The starting design is a 65-residue helical minibinder that sits against a loop-rich surface of its target, the molybdopterin converting factor small subunit from Nocardia. All structures here are computed models, and all binding outcomes are predictions drawn from them, not measurements.

Target sequence: MTVRFVLPPSWPTLVGADLSELSTQATTIGQALTWLVDQHPIFGERIFDGERLAPWTIVCLNNTHILDLDTPIPAGDHELQIIPALVGG

Starting binder sequence: SNFSKKETRNAYEKFKKAFEEYGYSIEDYIKNGPKALSKKAQDDFQKIFKKFSTKDAEIFSEMLQ

Predicted starting complex, target first:
């Protein structure tokens, strides 16, 4: 139900804002990530490659790696972590 | 950094071994990035990344920053 974001430490610096308490309600991973990009469009190219998850961006629901944006988010509170594997960005 | 030198070296070696097992160089990945690579290579990297714990992935990501 509620998804709290855990973002890379460098991302708050990119936007000059405190991102420590971002959360949303979402039913799929893609919905949650779309919400995040709507809040901060600069993250769009780091998260998405066209209509799919960027291949260099690791996304974990709690401690489970997610590859499919249509992955449903179960009931309860969740943590969605974004871990970029890209140099020079 | 949130991780010790030993933790960083251990995570690096795990990723390096996994890259090499798929036929890729981690050094080339770090130098050149994944965007210029073929779709097959990009798909292989997703499979490589899936094999690692969230902690190891965080350590690797921090090394790239």
């Amino acid at each position: 139900m509620t998804v709290r974001f855990v973002l890379p430490p460098s991302w708050p610096t990119l936007v000059g804002a405190d991102l420590s308490e971002l959360s949303t309600q979402a039913t799929t991973i893609g919905q949650a990530l779309t919400w995040l990009v709507d809040q901060h469009p600069i993250f769009g190219e780091r998260i998405f490659d066209g209509e799919r998850l960027a291949p260099w961006t690791i996304v974990c629901l709690n401690n489970t790696h997610i590859l499919d944006l249509d992955t449903p988010i179960p009931a309860g509170d969740h943590e969605l972590q974004i871990i970029p594997a890209l140099v020079g960005g | 950094s949130n991780f010790s030198k030993k933790e960083t070296r251990n995570a690096y070696e795990k990723f390096k071994k996994a890259f090499e097992e798929y036929g890729y160089s981690i050094e080339d990945y770090i130098k050149n990035g994944p965007k210029a690579l073929s779709k097959k290579a990009q798909d292989d990297f997703q499979k490589i990344f899936k094999k690692f714990s969230t902690k190891d992935a965080e350590i690797f990501s921090e090394m790239l920053q």

Binder helix 4 follows the target's C-terminal stretch. Its A57 and E58 lie against target I83, E58 hydrogen-bonds to target Q81, and S61 hydrogen-bonds to the backbone of target P84. Binder F60 and L64 meet target A85, with L64 also reaching target L86 and V87, while binder T54 touches target C60. From helix 2, binder Y29 rests on target A85 and hydrogen-bonds to its backbone.

In binder helix 3, F49 bridges target I58 and A85, Q42 and Q46 touch target P55, K50 meets target L67, and D43 forms a salt bridge with target R52. That arginine also lies near the like charge of binder K39. Binder P34, in a loop, contacts target W56 and L86, and the backbones of binder F49 and F52 hydrogen-bond to target H65. Each trial modifies the best design so far, called the baseline.

## Trial 1: L64M

The binder bearing L64M is predicted to engage the target less tightly than the baseline does. Binder L64 lies across target A85, L86 and V87, and its branched side chain may fit there better than a longer, more flexible methionine. The variant has no reliable pose to confirm this, and leucine stays.

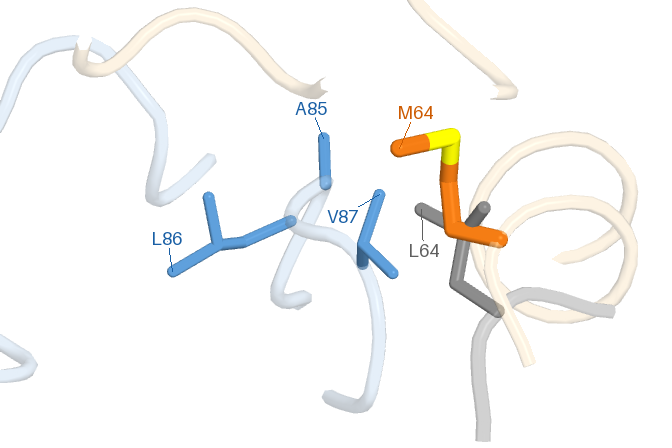
Binder L64M, with the old side chain in gray, the new one in orange, and target A85, L86 and V87 in blue. Only one of the repeated predictions is pictured each time, with dashes for its possible hydrogen bonds; the discussion ignores those that don't recur across predictions.

## Trial 2: F49Y

When F49Y is applied, binding is expected to weaken sharply. The phenylalanine rests on nonpolar target I58 and A85, where an added hydroxyl might be buried without a partner. This is an inference, since the variant cannot be placed with confidence. The baseline is unchanged.

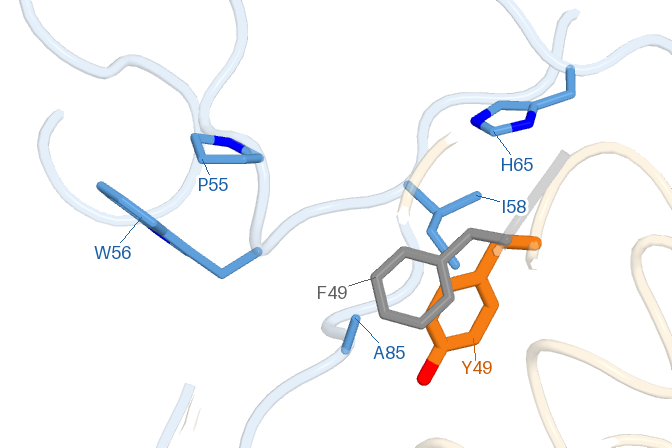
Binder F49Y with target P55, W56, I58, H65 and A85.

## Trial 3: Q42I+A57Y

With Q42I+A57Y included, the binder is predicted to fall far short of the baseline. Binder Q42 touches target P55, and the small A57 sits against target I83. A tyrosine could crowd that close approach, but the new arrangement is uncertain and the two effects cannot be separated. Neither substitution is kept.

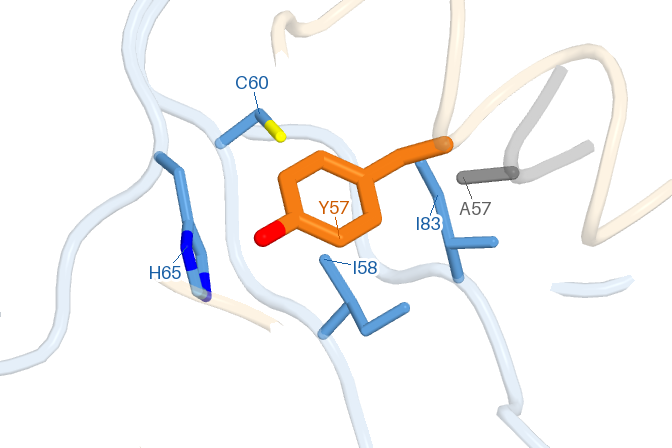
Binder A57Y with target I58, C60, H65 and I83.

## Trial 4: K35G+F60M

If the binder is given K35G+F60M, it is expected to bind much worse. Loop residue K35 has no steady target contact in the baseline, whereas F60 rests on target A85. Glycine may loosen the loop and methionine may replace the ring poorly, though no dependable complex emerges to show either. Both are discarded.

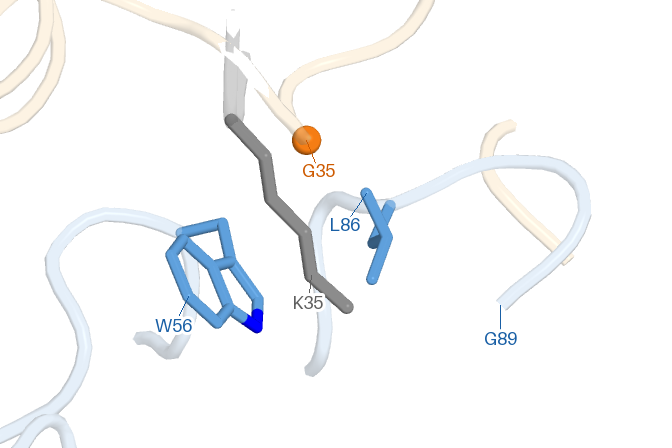
Binder K35G, overlaid on the earlier design's pose, with target W56, L86 and G89.

## Trial 5: L37Y

The binder bearing L37Y is predicted to engage the target far more tightly than the baseline does. Neither side chain at this loop position makes a lasting contact with the target. Elsewhere, binder S61 gains packing against target P84, while binder Y29 and F60 lose theirs against target A85, as does E58 against target Q81. These contacts do not explain the gain, which might arise within the binder's own fold. L37Y enters the baseline.

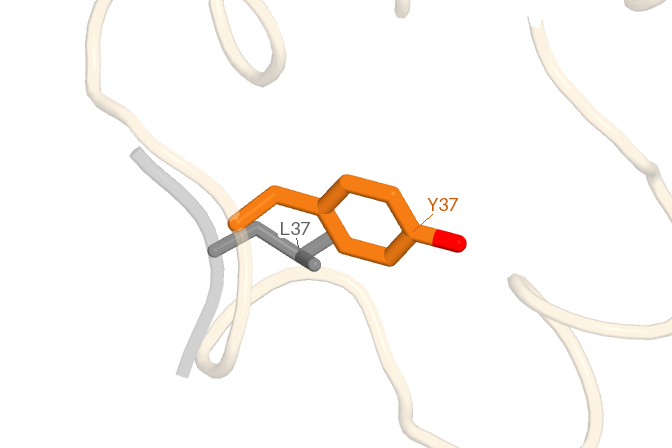
Binder L37Y, with no target residue near enough to be drawn.

## Trial 6: S61M+L64E

When S61M+L64E is applied, modelled binding weakens greatly, and the binder's placement becomes uncertain. In the baseline, S61 touches target P84 and hydrogen-bonds to its backbone, while L64 covers target A85 to V87 and shares a backbone hydrogen bond with target G88. Losing the serine hydroxyl or bringing a charge to this nonpolar stretch could each be costly. The pair is dropped.

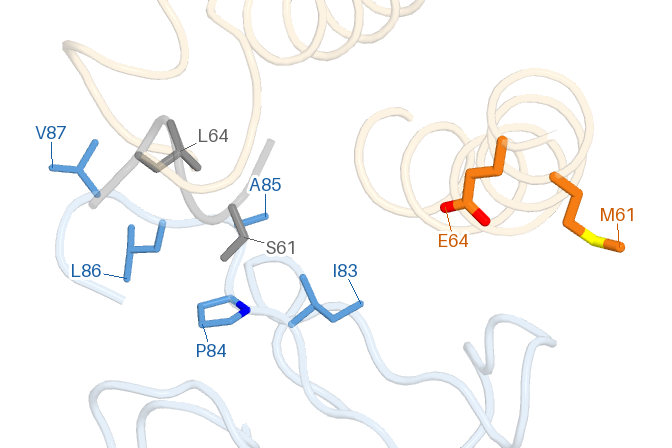
Binder S61M+L64E, overlaid on the earlier design's pose, with target I83, P84, A85, L86 and V87.

## Trial 7: F49M

As long as F49M is included, the binder is expected to underperform the baseline by a wide margin. No trustworthy pose shows where the methionine goes. Because it is also nonpolar, the result suggests that target I58 and A85 favor the size or flat shape of phenylalanine. F49 stays.

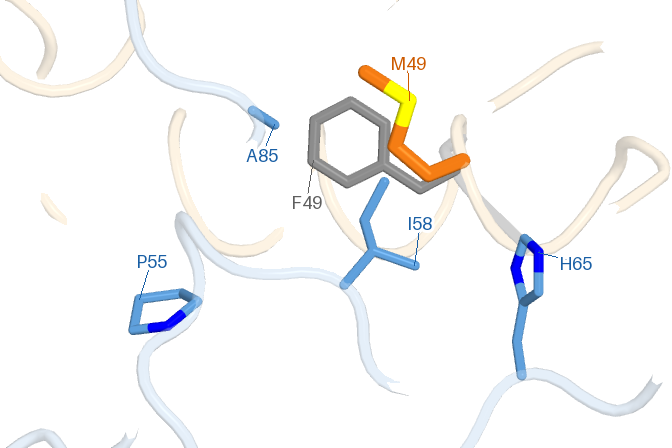
Binder F49M with target P55, I58, H65 and A85.

## Trial 8: Q42L

Given Q42L, the binder is predicted to bind about as well as the baseline. Leucine keeps the contact with target P55 but gives up the hydrogen bond that glutamine now makes to target R52. Binder Y29 regains packing against target A85, and S61 loses it against target P84. The hydrogen bond appears dispensable or compensated, but with no clear gain, Q42 is retained.

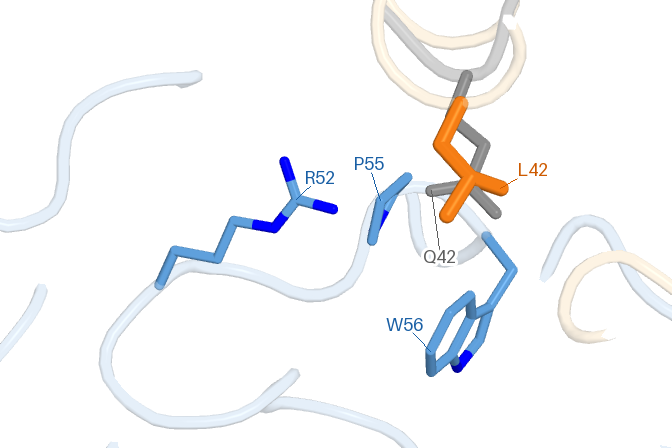
Binder Q42L with target R52, P55 and W56.

## Trial 9: P34A+F52S+S61I

The binder bearing P34A+F52S+S61I is computed to hold the target far less tightly than the baseline does. Alanine offers less surface and rigidity where P34 meets target W56 and L86, and isoleucine lacks a hydroxyl for the backbone of target P84. Binder F52 bonds to target H65 through its backbone, which serine could in principle preserve. The new contacts are unresolved, no single cause is isolated, and all three are set aside.

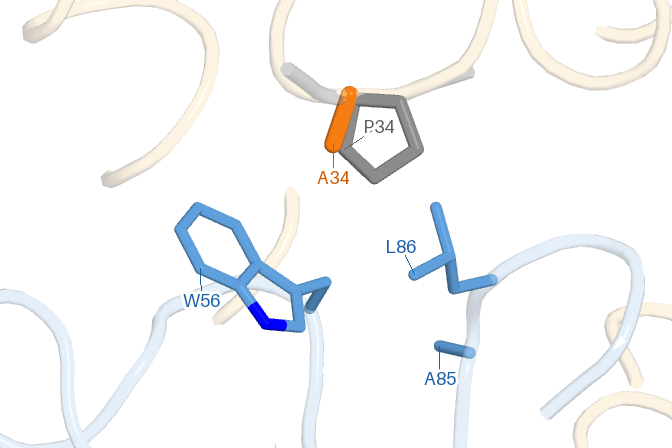
Binder P34A, overlaid on the earlier design's pose, with target W56, A85 and L86.

## Trial 10: F49L

When F49L is applied, predicted binding drops steeply, and the complex cannot be modelled reliably. Tyrosine, methionine and leucine have now all fared much worse here, suggesting that the site at target I58 and A85 suits an aromatic ring with no polar group. The baseline keeps F49.

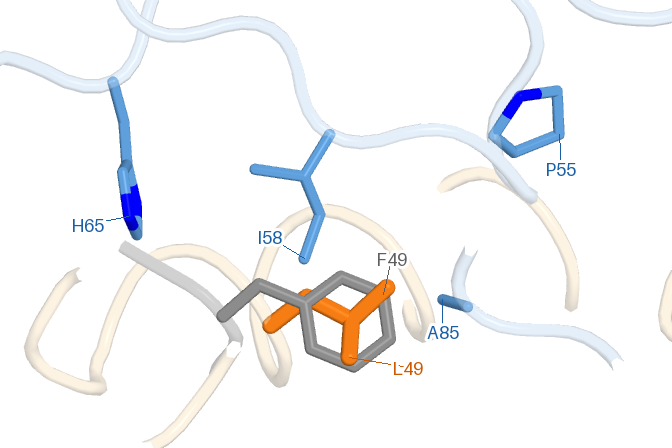
Binder F49L with target P55, I58, H65 and A85.

## Trial 11: Y29N+I30N

With Y29N+I30N included, the binder is expected to trail far behind the baseline. In helix 2, Y29 hydrogen-bonds to the backbone of target A85, and I30 only grazes target V87. Asparagine may be too short to replace that bond, and two asparagines may destabilize the helix. Without a credible pose, both ideas remain tentative. Neither change is adopted.

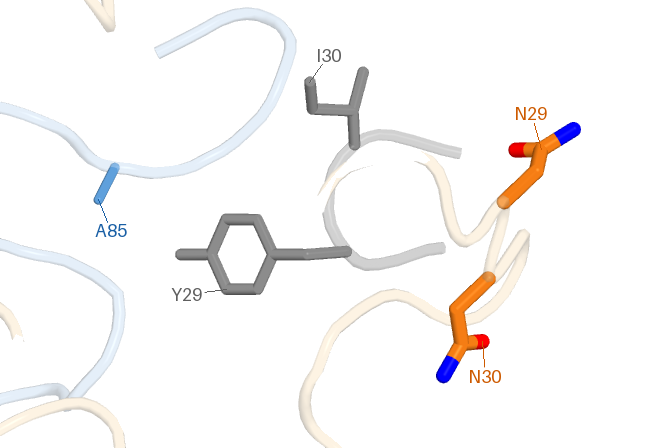
Binder Y29N+I30N, overlaid on the earlier design's pose, with target A85.

## Trial 12: F52M+E58L

If the binder is given F52M+E58L, it is predicted to bind the target better. Loop residue M52 preserves the backbone hydrogen bond to target H65. In helix 4, L58 loses glutamate's hydrogen bond to target Q81 but lies against both Q81 and I83, plausibly a better match for that partly nonpolar surface. Binder K39 gains a salt bridge with target D49, and Y29 and F60 settle back onto target A85, although S61 loses packing against target P84. Neither substitution can be credited alone, and both join the baseline.

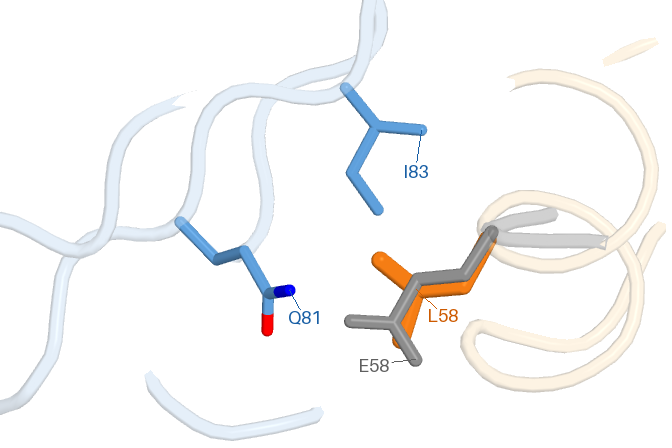
Binder E58L with target Q81 and I83.

## Trial 13: T54I

The binder bearing T54I is expected to engage the target about as tightly as the baseline does. Isoleucine keeps the contact with target C60 and also reaches target N63. However, binder K39 loses its salt bridge with target D49, and L58 no longer touches target Q81. These changes may offset each other, and the baseline stands.

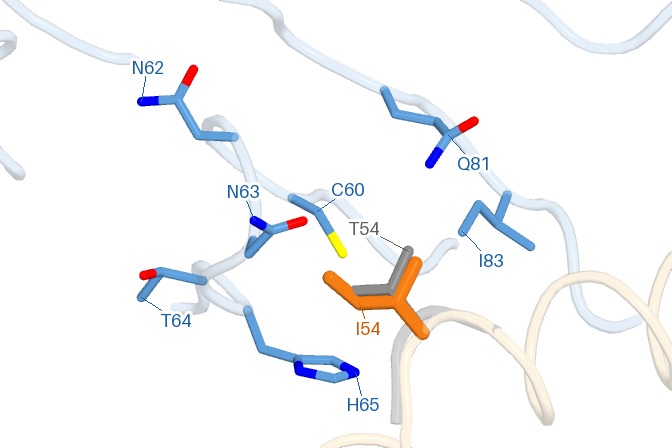
Binder T54I with nearby target residues, including C60, N63, H65 and Q81.

## Trial 14: I30Y+F60L

When I30Y+F60L is applied, computed binding weakens greatly. Position 30 still only brushes target V87, and L60 still meets target A85. Binder K50 gains a backbone hydrogen bond to target H65 and A57 reaches target I58, while Y29 loses packing against target A85. Poorer enclosure of that alanine may contribute, but the contacts do not readily explain so large a loss. The pair is rejected.

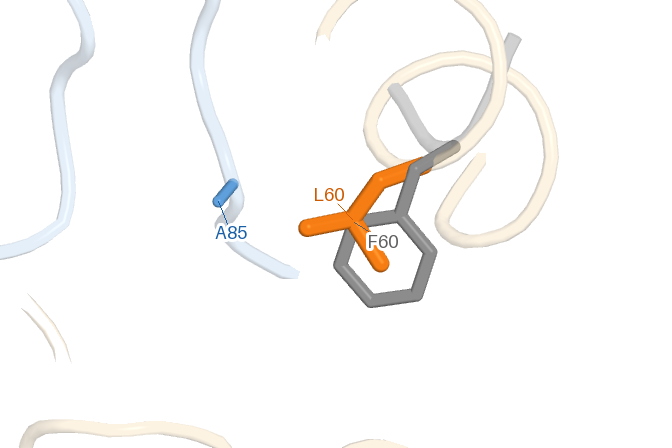
Binder F60L with target A85.

## Trial 15: A57W+L64M

As long as A57W+L64M is included, the binder is predicted to bind far more weakly than the baseline, and its position is poorly defined. L64M, facing target A85 to V87, was already unfavorable alone in the starting design. Tryptophan may add crowding at target I83, as proposed for tyrosine, but neither large residue is tested alone at position 57. Both substitutions are discarded.

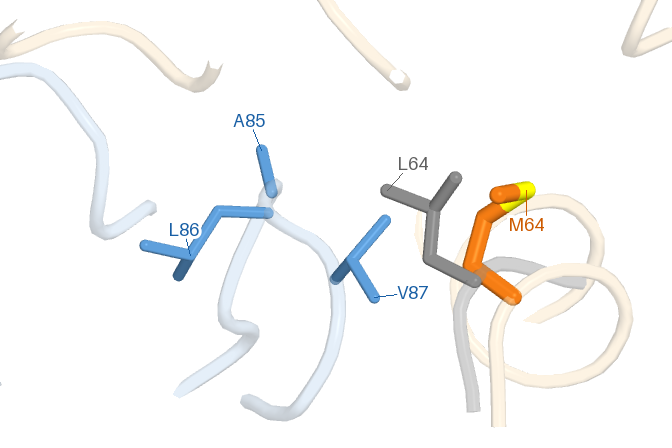
Binder L64M, overlaid on the earlier design's pose, with target A85, L86 and V87.

## Trial 16: F60G

Given F60G, the binder is expected to bind the target much worse. The ring's contact with target A85 disappears, and glycine scarcely reaches target L86. That leucine now meets binder F15, F19 and I26 instead of P34. Binder Y29 loses packing against target A85, and F49 loses its backbone bond to target H65. The target's tail appears to shift toward the vacated space, and glycine may also weaken helix 4. F60 stays.

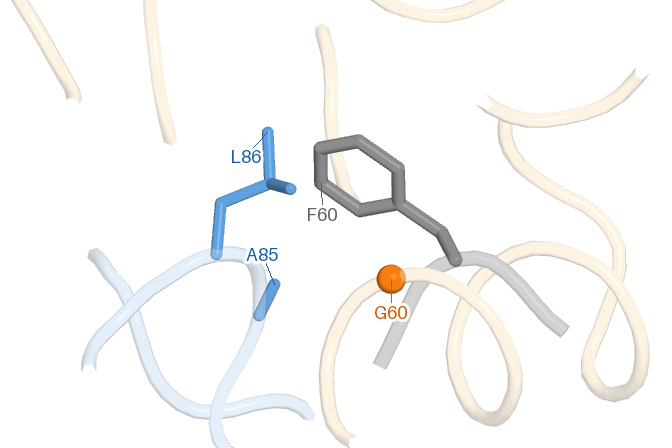
Binder F60G with target A85 and L86.

## Trial 17: P34V+Q42Y

The binder bearing P34V+Q42Y is predicted to engage the target far less tightly than the baseline does. V34 still touches target W56 and L86, while Y42 keeps target P55, adds W56 and loses the hydrogen bond to R52. Binder F49 gains contact with target P55 and W56, but K35 leaves target W56 and L58 leaves target Q81. Binder K39 is also no longer near the like charge of target R52. Lost loop rigidity or rearrangement around the tryptophan may outweigh the gains. Neither substitution is kept.

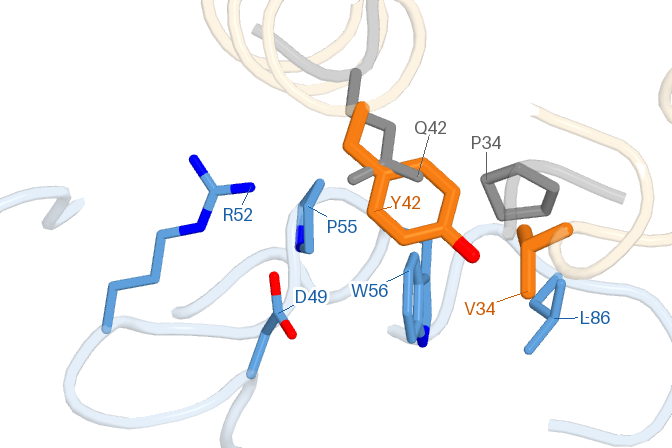
Binder P34V+Q42Y with target D49, R52, P55, W56 and L86.

## Trial 18: E13K+K50T+T54I

When E13K+K50T+T54I is applied, binding is expected to strengthen. Binder T50 retains target L67 and adds H65, and I54 again spans target C60 and N63. Position 13, in helix 1, has no steady target contact before or after. Binder F49 loses its backbone bond to target H65, and L58 its contact with target Q81. Since T54I alone made little difference, the gain probably involves K50T, E13K or an effect of the combination. All three are carried forward.

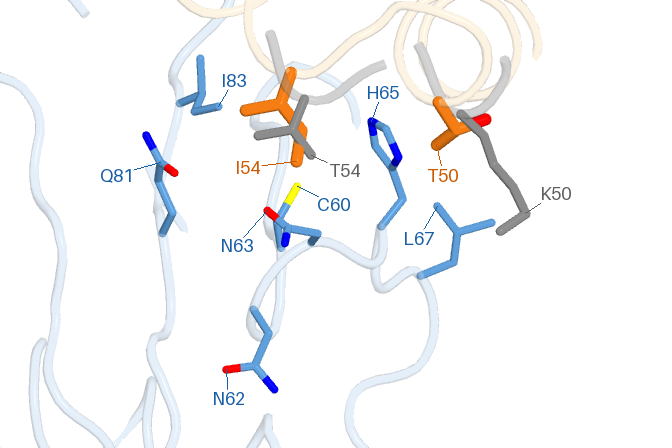
Binder K50T+T54I with nearby target residues, including C60, N63, H65 and L67.

## The final design and the target's preferences

The best design carries E13K+L37Y+K50T+F52M+T54I+E58L. Its interface is modelled with confidence, and it is predicted to bind far better than the starting design.

Final binder sequence: SNFSKKETRNAYKKFKKAFEEYGYSIEDYIKNGPKAYSKKAQDDFQKIFTKMSIKDALIFSEMLQ

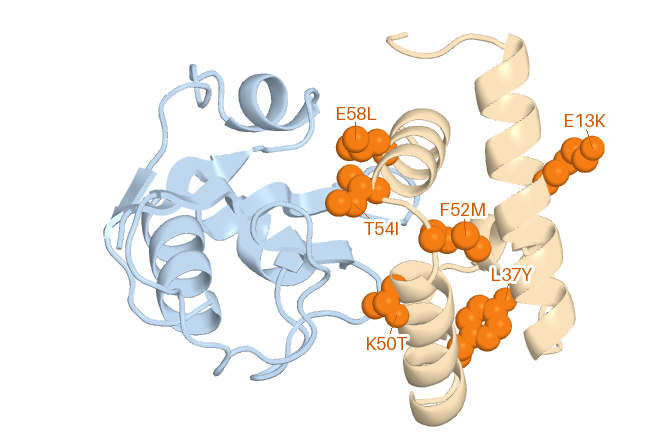
The whole final complex, with the target in pale blue, the binder in pale orange, and side chains that differ from the start as orange spheres.

The predictions favor a binder that surrounds target A85 and its neighbors with closely fitted, largely nonpolar side chains. Single substitutions give the clearest support for binder F49 against target I58 and A85, F60 against A85, and L64 along A85 to V87. Binder Y29 and S61, which hydrogen-bond to the target backbone, also appear worth keeping, as do P34 and the small A57, though that evidence comes from combined changes.

Around this center, the favored design has leucine at 58 against target I83, introduced with M52, and threonine at 50 and isoleucine at 54 along target C60 to L67, introduced with K13. Position 42 accepts glutamine or leucine against target P55. Binder K39 and D43 pair with target D49 and R52, respectively, but are never varied. Tyrosine at 37 is strongly favored despite having no steady target contact.

The predictions argue against tyrosine, methionine or leucine at binder position 49, glycine at 60 and methionine at 64. Less directly, they disfavor bulky aromatics at 57, a negative charge at 64, smaller nonpolar residues at 60, and replacement of Y29, P34 or S61.